A binder to the DUF1508 domain-containing protein from Pseudonocardiaceae faced a problem of mixed chemistry. The site considered here was built from helices, a short stretch of strand and the adjoining loops, and it placed aliphatic side chains beside charged groups, amides and exposed backbone. Covering such a surface meant burying its nonpolar parts without leaving the polar ones stripped of water and short of partners.

The target sequence was: MAVARFQIYRSSASGVTWRFLSANNRSLGQAVGGFPSVDACARAVAELRESLVNSTPALSRDTQLWSWRLRLGGTDLVVSSRRYHRRVQAQYACRSFLDLVGPAPVAAVEHF

The starting binder, an antibody Fv, was: VH: QVQLQESGPGLVKPSQTLSLTCSFSGFSLTTSLTGAGWIRQPSGKGLEWLAYISYKGKTYYNPSLKSRLTISKDTSKNQVSLKITSVTAADTAVYFCARVFLRFGDYWGQGTLVTVSS VL: DIQMTQSTSSLSASVGDRVTITCRASQRISWLLAWYQQKPGKAVKLLIFYAFLLQSGVPSRFSGSGSGTDYTLTISSLQQEDFATYFCQQLYSYPYTFGQGTKLEIK

Here is the predicted structure of the unmutated complex.
Amino acid sequence: MAVARFQIYRSSASGVTWRFLSANNRSLGQAVGGFPSVDACARAVAELRESLVNSTPALSRDTQLWSWRLRLGGTDLVVSSRRYHRRVQAQYACRSFLDLVGPAPVAAVEHF
Amino acid sequence: QVQLQESGPGLVKPSQTLSLTCSFSGFSLTTSLTGAGWIRQPSGKGLEWLAYISYKGKTYYNPSLKSRLTISKDTSKNQVSLKITSVTAADTAVYFCARVFLRFGDYWGQGTLVTVSS
Amino acid sequence: DIQMTQSTSSLSASVGDRVTITCRASQRISWLLAWYQQKPGKAVKLLIFYAFLLQSGVPSRFSGSGSGTDYTLTISSLQQEDFATYFCQQLYSYPYTFGQGTKLEIK
Repeated sequence: MAVARFQIYRSSASGVTWRFLSANNRSLGQAVGGFPSVDACARAVAELRESLVNSTPALSRDTQLWSWRLRLGGTDLVVSSRRYHRRVQAQYACRSFLDLVGPAPVAAVEHF
Repeated sequence: QVQLQESGPGLVKPSQTLSLTCSFSGFSLTTSLTGAGWIRQPSGKGLEWLAYISYKGKTYYNPSLKSRLTISKDTSKNQVSLKITSVTAADTAVYFCARVFLRFGDYWGQGTLVTVSS
Repeated sequence: DIQMTQSTSSLSASVGDRVTITCRASQRISWLLAWYQQKPGKAVKLLIFYAFLLQSGVPSRFSGSGSGTDYTLTISSLQQEDFATYFCQQLYSYPYTFGQGTKLEIK
């Protein structure tokens, strides 16, 4: 069984980026955009952890689907990886991310 | 499962120092973004926030009691302590410890009554 | 210090009722607000954090809303186990003050 973790990977659209995976390998949240290198992305994850206490969750609705995001000073740090049919599902998903993110390890694209 | 248990003296005489300990199980006090705090409730009254200690060990106190309060933690024992010096009858209350996650007390102990009486 | 006011100290309601409890801050607190449930002889339970996020294990009949200085806790269909005292707390600046509490009683 996997553990909840950040995964740094290469996306064909965004270059190097990260996503946060549950123990069941479901993506819960992800970076907004990409990063110039694996090292820059890993540093961004570390900075995210330090910033979470000052971040504010937000829920939004687009085309009848709900999403969540975490914002710091008007900048989105994290966006939900999925959209949800009900507001309460987005709330639970945001809570799950917050519960899991503190102790979670980081894995790089080349595996580990 | 996260569990918290307060331990205290029950009865303390005026002018003495009140010492309280909170024992944690089901998580470690070294866990990122997670600290511990103390809250009290005098009989028939509201809740009063007392002190907080972060996972990195930084301390925060209610300014109205700051000179009398000391919060500390012992990560090897997974315990947090509160001391209140120079107690009076006004310090009689049920004292709660709480785990603090992203500022919020997400798990509380059952509380322990401390009575200050001569 | 930021003062938290729960204007109603006691509410009477019946099982099945929709109940709303209000909390007002003396200044804007930017959704840094929690709701707690307190029953005699039991540990205080966190219900809502960040004004609208439900704590794990809390029934979906509980919800939180509000912005700025005015926040509400709503119980959509009151159950027998919901008769308790409810407190709000601001987490915007220390000391992290609590409201005076609202006791929810059987009508």

All structures and effects on binding described here came from a structure prediction model, and none was measured in the laboratory. Binder residues carry the prefix H: or L: for the heavy or light chain, and residues without a prefix belong to the target. Numbering runs sequentially along each chain and follows no antibody convention. Each variant was made from, and compared with, the best design so far, called the template.

## Variant 1: H:R103L

The substitution H:R103L, in CDR-H3, came out behind the starting design in the prediction. The arginine had hydrogen-bonded to Asn54 and to the backbone of Val53, bonds that a leucine side chain cannot form. Their loss was a likely cause, although the variant could not be placed on the target with confidence.

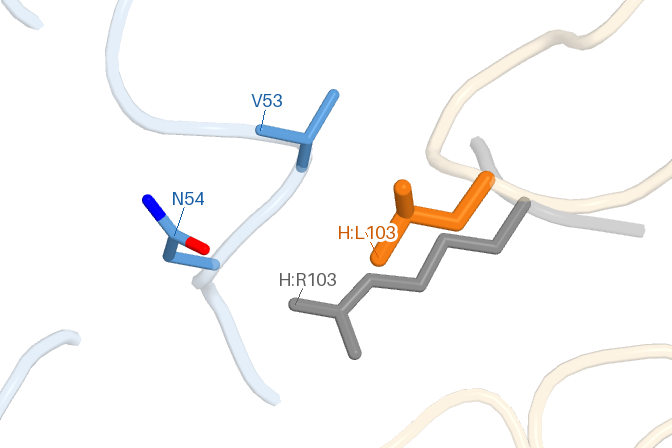
H:R103L beside Val53 and Asn54, with the old side chain in gray, the new one in orange and target residues in blue. The close-ups each come from a single predicted structure, whose polar contacts are dashed; some don't hold up in repeat predictions, and the text doesn't count them.

## Variant 2: H:T34Y

H:T34Y, in CDR-H1, was predicted to be neutral. The threonine had made no consistent contact, and the tyrosine only grazed Asp99, Gly102 and Pro103. Elsewhere, L:Phe49 gained packing against Leu98 while H:Leu33 lost its contact with Leu52, changes that may have cancelled out. The threonine was kept.

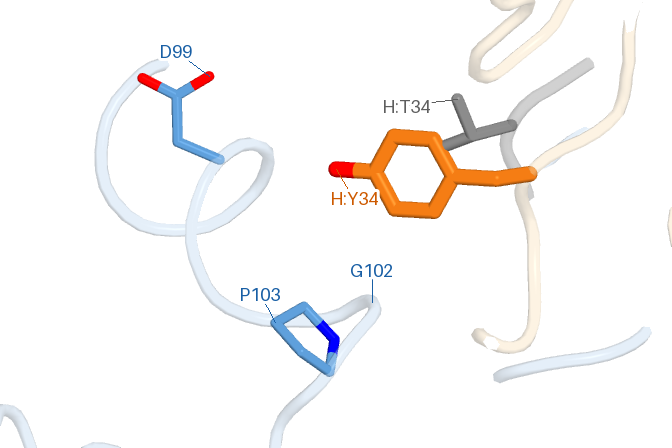
H:T34Y with target residues Asp99, Gly102 and Pro103.

## Variant 3: L:F49Y

With the framework substitution L:F49Y, the modelled interaction got weaker. The phenylalanine had rested against Arg95, whereas the tyrosine variant gave no reliable binding geometry. Since the two differ only by a hydroxyl, that group may have lacked room or a hydrogen-bonding partner. The template was unchanged.

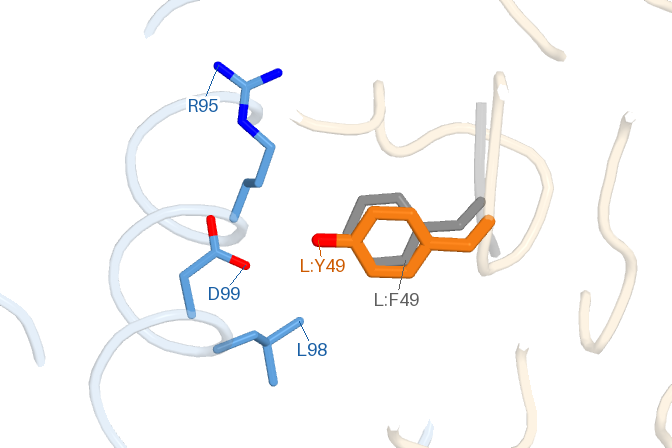
L:F49Y with target residues Arg95, Leu98 and Asp99.

## Variant 4: L:F52P

The CDR-L2 variant L:F52P was predicted to bind more weakly and was set aside. L:Phe52 had laid its ring against Pro57 and Leu59 while its backbone hydrogen-bonded to Gln91. Proline removes the aromatic ring, lacks an amide hydrogen and restricts the main chain, so it could have disturbed both kinds of contact. The resulting complex was too uncertain to show which.

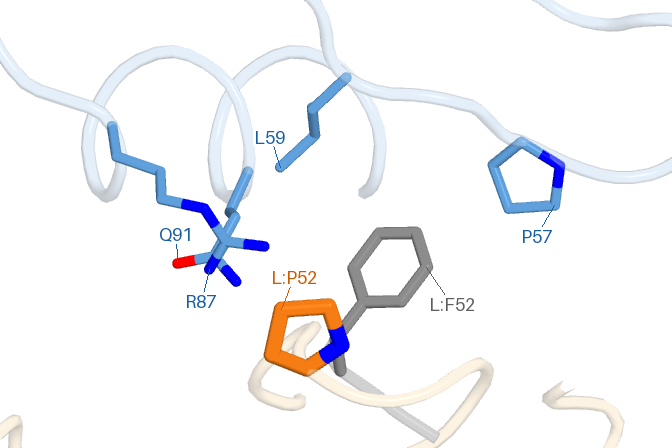
L:F52P laid onto the template's pose, with Pro57, Leu59, Arg87 and Gln91.

## Variant 5: H:F101Y

H:F101Y, in CDR-H3, was predicted to be beneficial. The phenylalanine had packed against Leu98. Tyrosine preserved that contact and added hydrogen bonds to the backbone of Leu98 and Gly102. Backbone groups near the end of a helix often lack partners within their own chain, which probably made this a suitable place for a hydroxyl. This variant became the template.

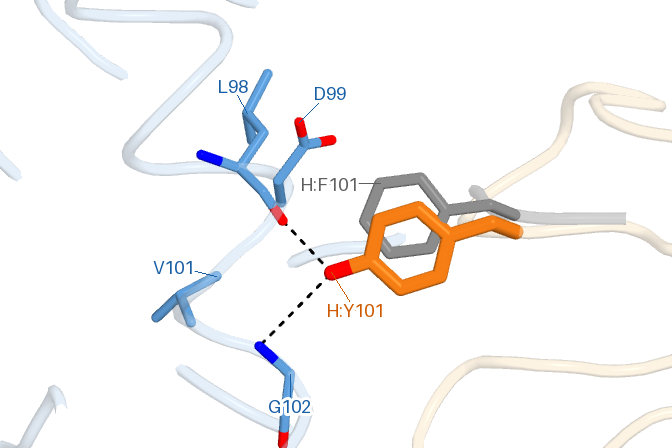
H:F101Y with target residues Leu98, Asp99, Val101 and Gly102.

## Variant 6: L:L53H

L:L53H, in CDR-L2, came out far behind the new template in the prediction. The leucine had nestled against Pro57, Gln91 and Cys94, and no dependable arrangement emerged with histidine. A flat, polar imidazole was presumably a poor replacement for a branched hydrocarbon in that space.

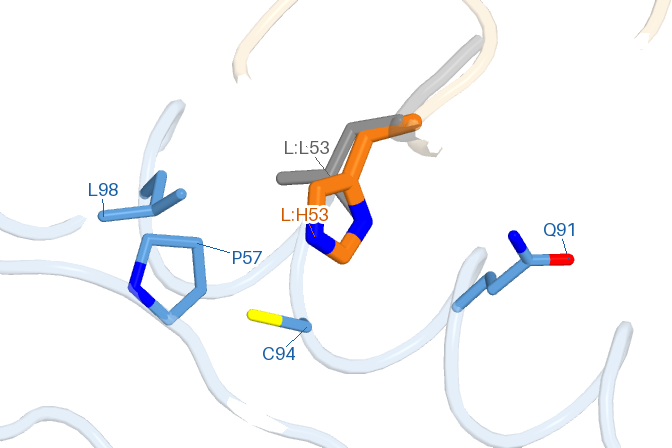
L:L53H superimposed on the template's pose, with Pro57, Gln91, Cys94 and Leu98.

## Variant 7: L:L53Q

At the same position, L:L53Q made the modelled interaction much weaker. The leucine's packing against Pro57, Gln91 and Cys94 again gave way to an uncertain complex. Because flexible glutamine and rigid histidine both fared badly, polarity seemed a likelier common cause than shape alone. Leucine stayed in the template.

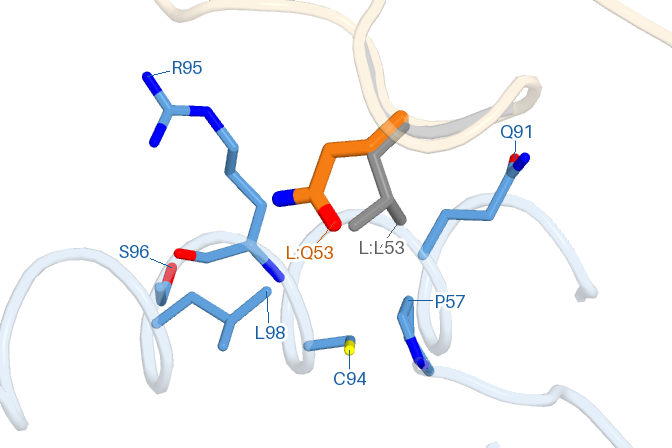
L:L53Q laid onto the template's pose, with target residues including Pro57, Gln91 and Cys94.

## Variant 8: L:F52H

L:F52H was predicted to be strongly deleterious. In the template, the phenylalanine lay against Pro57, Leu59 and Gln91 and retained its backbone hydrogen bond to Gln91. The variant's contacts could not be assigned with confidence. Histidine is also aromatic, but smaller and more polar, which suggested that a ring alone was insufficient here.

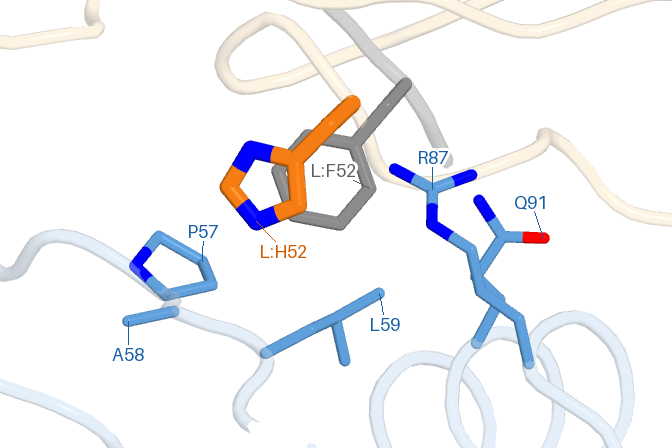
L:F52H with target residues Pro57, Ala58, Leu59, Arg87 and Gln91.

## Variant 9: L:F52Q

The variant L:F52Q was predicted to bind much more weakly, and it settled into no trustworthy orientation. Glutamine could in principle have kept the backbone bond to Gln91, but offered little nonpolar surface to Pro57 and Leu59. Together with the proline and histidine results, this pointed to a need for a large hydrophobic side chain, and L:Phe52 was retained.

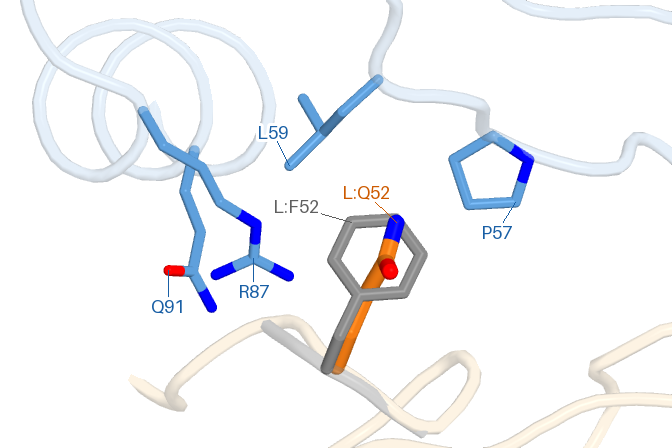
L:F52Q with target residues Pro57, Leu59, Arg87 and Gln91.

## Variant 10: H:Y55W

H:Y55W, in CDR-H2, came out level with the template in the prediction. The tyrosine had only brushed Glu50, and the larger tryptophan found no lasting contact. There was apparently little to lose at this peripheral position, and the substitution was not carried forward.

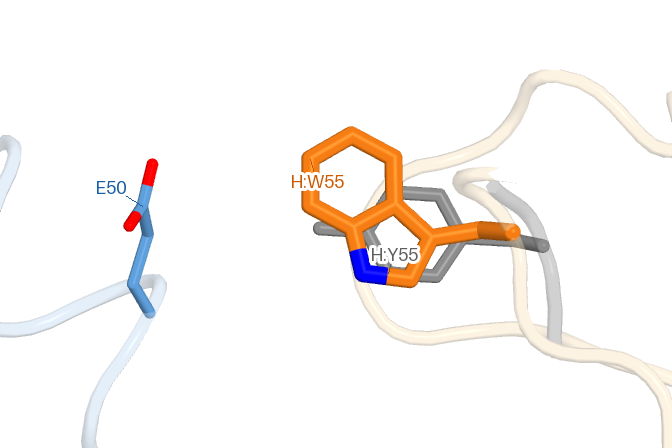
H:Y55W with target residue Glu50.

## Variant 11: L:S30Q

The CDR-L1 substitution L:S30Q left the modelled interaction essentially unchanged. Serine and glutamine each made only marginal contact with Thr56, so the longer side chain seemed to reach nothing useful. The template kept its serine.

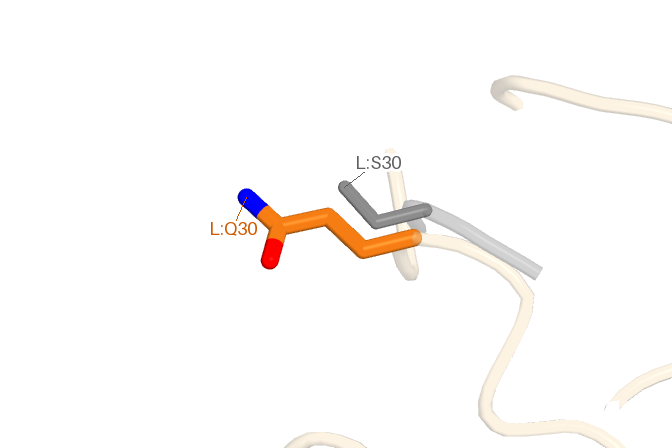
L:S30Q, with no target residue near enough to be drawn.

## Variant 12: L:L32F

With L:L32F, also in CDR-L1, the Fv was predicted to bind much more tightly. The leucine had not engaged the target consistently, whereas phenylalanine packed against Asn54 and Thr56. Although both are polar, their carbon atoms and the flat amide of asparagine offer surfaces on which a ring can rest. The longer, broader side chain probably filled a gap at the interface. It joined H:F101Y in the template.

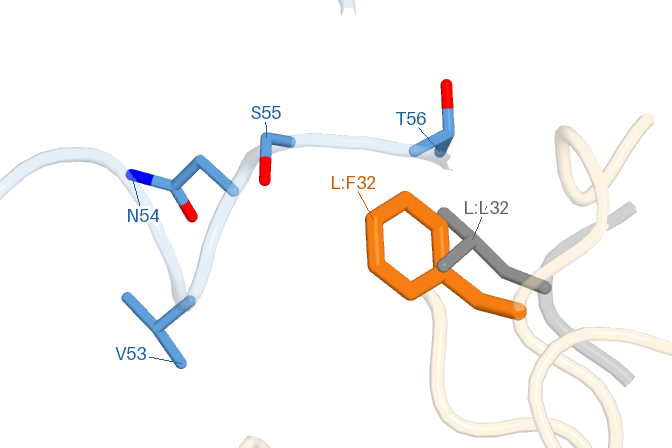
L:L32F with target residues Val53, Asn54, Ser55 and Thr56.

## Variant 13: H:R103M

H:R103M fell far behind this template in the prediction. The arginine's hydrogen bonds to Asn54 and the Val53 backbone could no longer form, and the Fv had no well-defined placement. Methionine approaches arginine in length but, like leucine, lacks its charge and hydrogen-bond donors. Both results therefore suggested that the guanidinium group mattered more than reach alone.

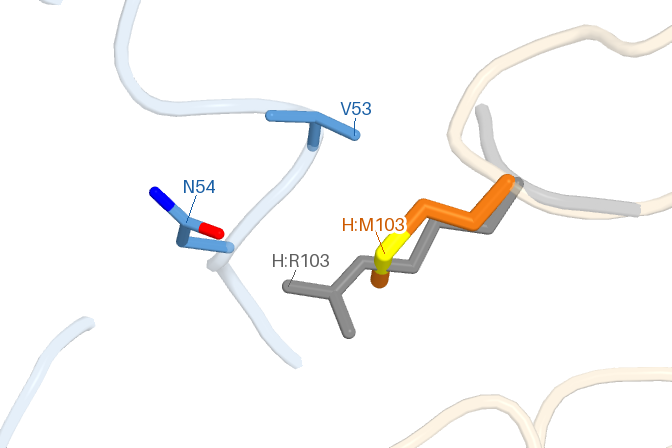
H:R103M superimposed on the template's pose, with Val53 and Asn54.

## Variant 14: H:L33E

The modelled interaction became much weaker with H:L33E, in CDR-H1. The leucine had contacted both Leu52 and Gly102, while glutamate kept only the contact with Gly102. The penalty plausibly combined lost hydrophobic packing with the cost of holding a carboxylate beside a nonpolar surface. Leucine was retained.

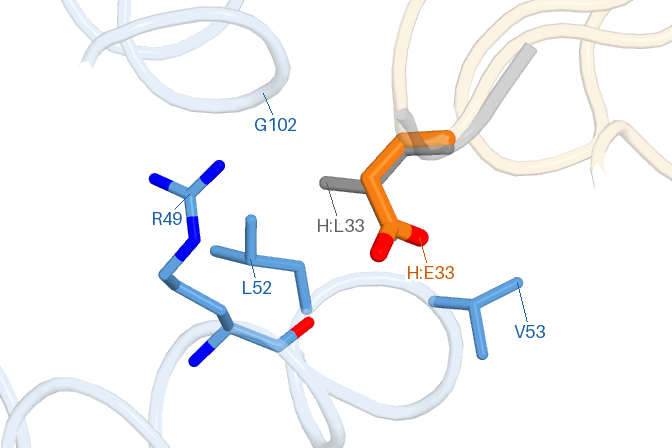
H:L33E with target residues Arg49, Leu52, Val53 and Gly102.

## Variant 15: H:Y101T

H:Y101T was predicted to be highly deleterious and was not adopted. The tyrosine had packed against Leu98 and Gly102 and hydrogen-bonded to their backbone, but threonine made no persistent contact. Its hydroxyl presumably sat too close to the main chain to span the distance. Elsewhere, L:Phe52 exchanged its backbone hydrogen bond to Gln91 for packing against that residue.

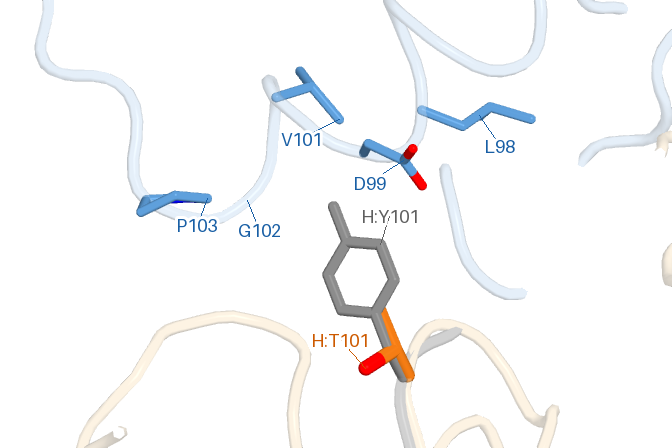
H:Y101T with target residues Leu98, Asp99, Val101, Gly102 and Pro103.

## Variant 16: L:Q55R

L:Q55R, in CDR-L2, came out ahead in the prediction and was carried forward. The glutamine, hydrogen-bonded to Arg95 in the starting design, made only glancing contact with it in the current template. The new arginine bonded to Arg95 through its own backbone, while L:Ser56 gained packing against Arg95 and L:Phe52 against Gln91. A small adjustment of the loop may have been responsible, since the contacts did not explain why a positive side chain should help near another arginine.

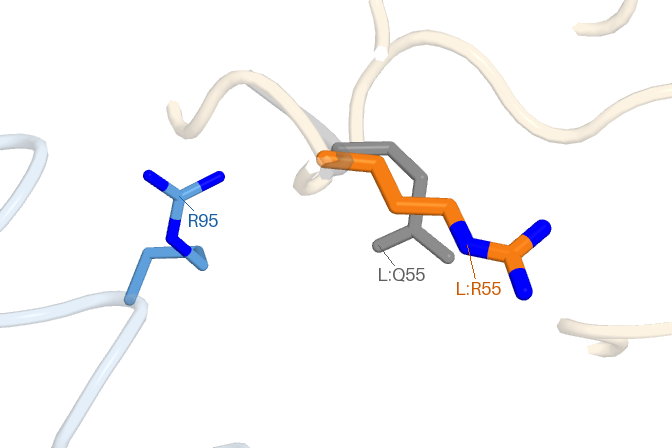
L:Q55R with target residue Arg95.

## The best design and the preferences of the site

The best design combined H:F101Y + L:L32F + L:Q55R and came out far ahead of the starting Fv in the prediction, with a confidently modelled interface.

Its sequence was: VH: QVQLQESGPGLVKPSQTLSLTCSFSGFSLTTSLTGAGWIRQPSGKGLEWLAYISYKGKTYYNPSLKSRLTISKDTSKNQVSLKITSVTAADTAVYFCARVYLRFGDYWGQGTLVTVSS VL: DIQMTQSTSSLSASVGDRVTITCRASQRISWFLAWYQQKPGKAVKLLIFYAFLLRSGVPSRFSGSGSGTDYTLTISSLQQEDFATYFCQQLYSYPYTFGQGTKLEIK

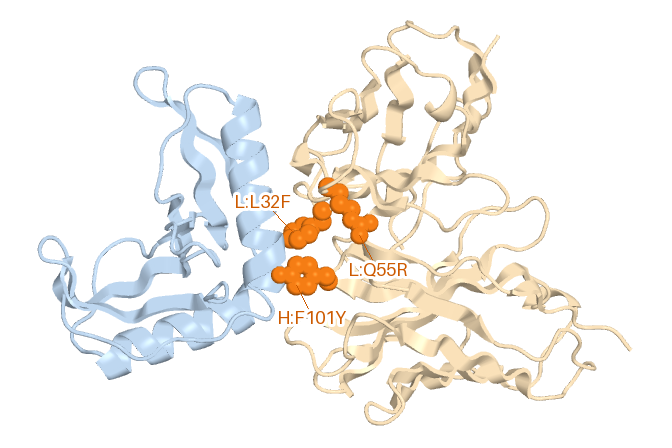
The whole final complex, with the target in pale blue, the binder in pale orange and the side chains that differ from the start as orange spheres.

On the light chain, the predictions favored hydrophobic packing: phenylalanine at L:52 over Pro57 and Leu59, leucine at L:53 against Pro57, Gln91 and Cys94, and phenylalanine at L:49 beside Arg95 and Leu98. They also favored an aromatic ring at L:32, reaching Asn54 and Thr56, and arginine at L:55, where the loop backbone engaged Arg95.

On the heavy chain, they favored leucine at H:33 against Leu52, along with long side chains able to donate hydrogen bonds to the target's backbone: tyrosine at H:101 for Leu98 and Gly102, and arginine at H:103 for Val53. The salt bridge from H:Lys56 to Glu50 and the packing of H:Leu102 and L:Tyr50 were also part of the modelled interface, although no substitution tested them.

Larger side chains at the peripheral positions H:34, H:55 and L:30 brought no predicted benefit. The changes to avoid, by the same predictions, were polar or charged replacements at the hydrophobic contacts, proline at L:52, a short side chain at H:101 and a nonpolar one at H:103. An added hydroxyl was favored at H:101, where it found backbone partners, but disfavored at L:49.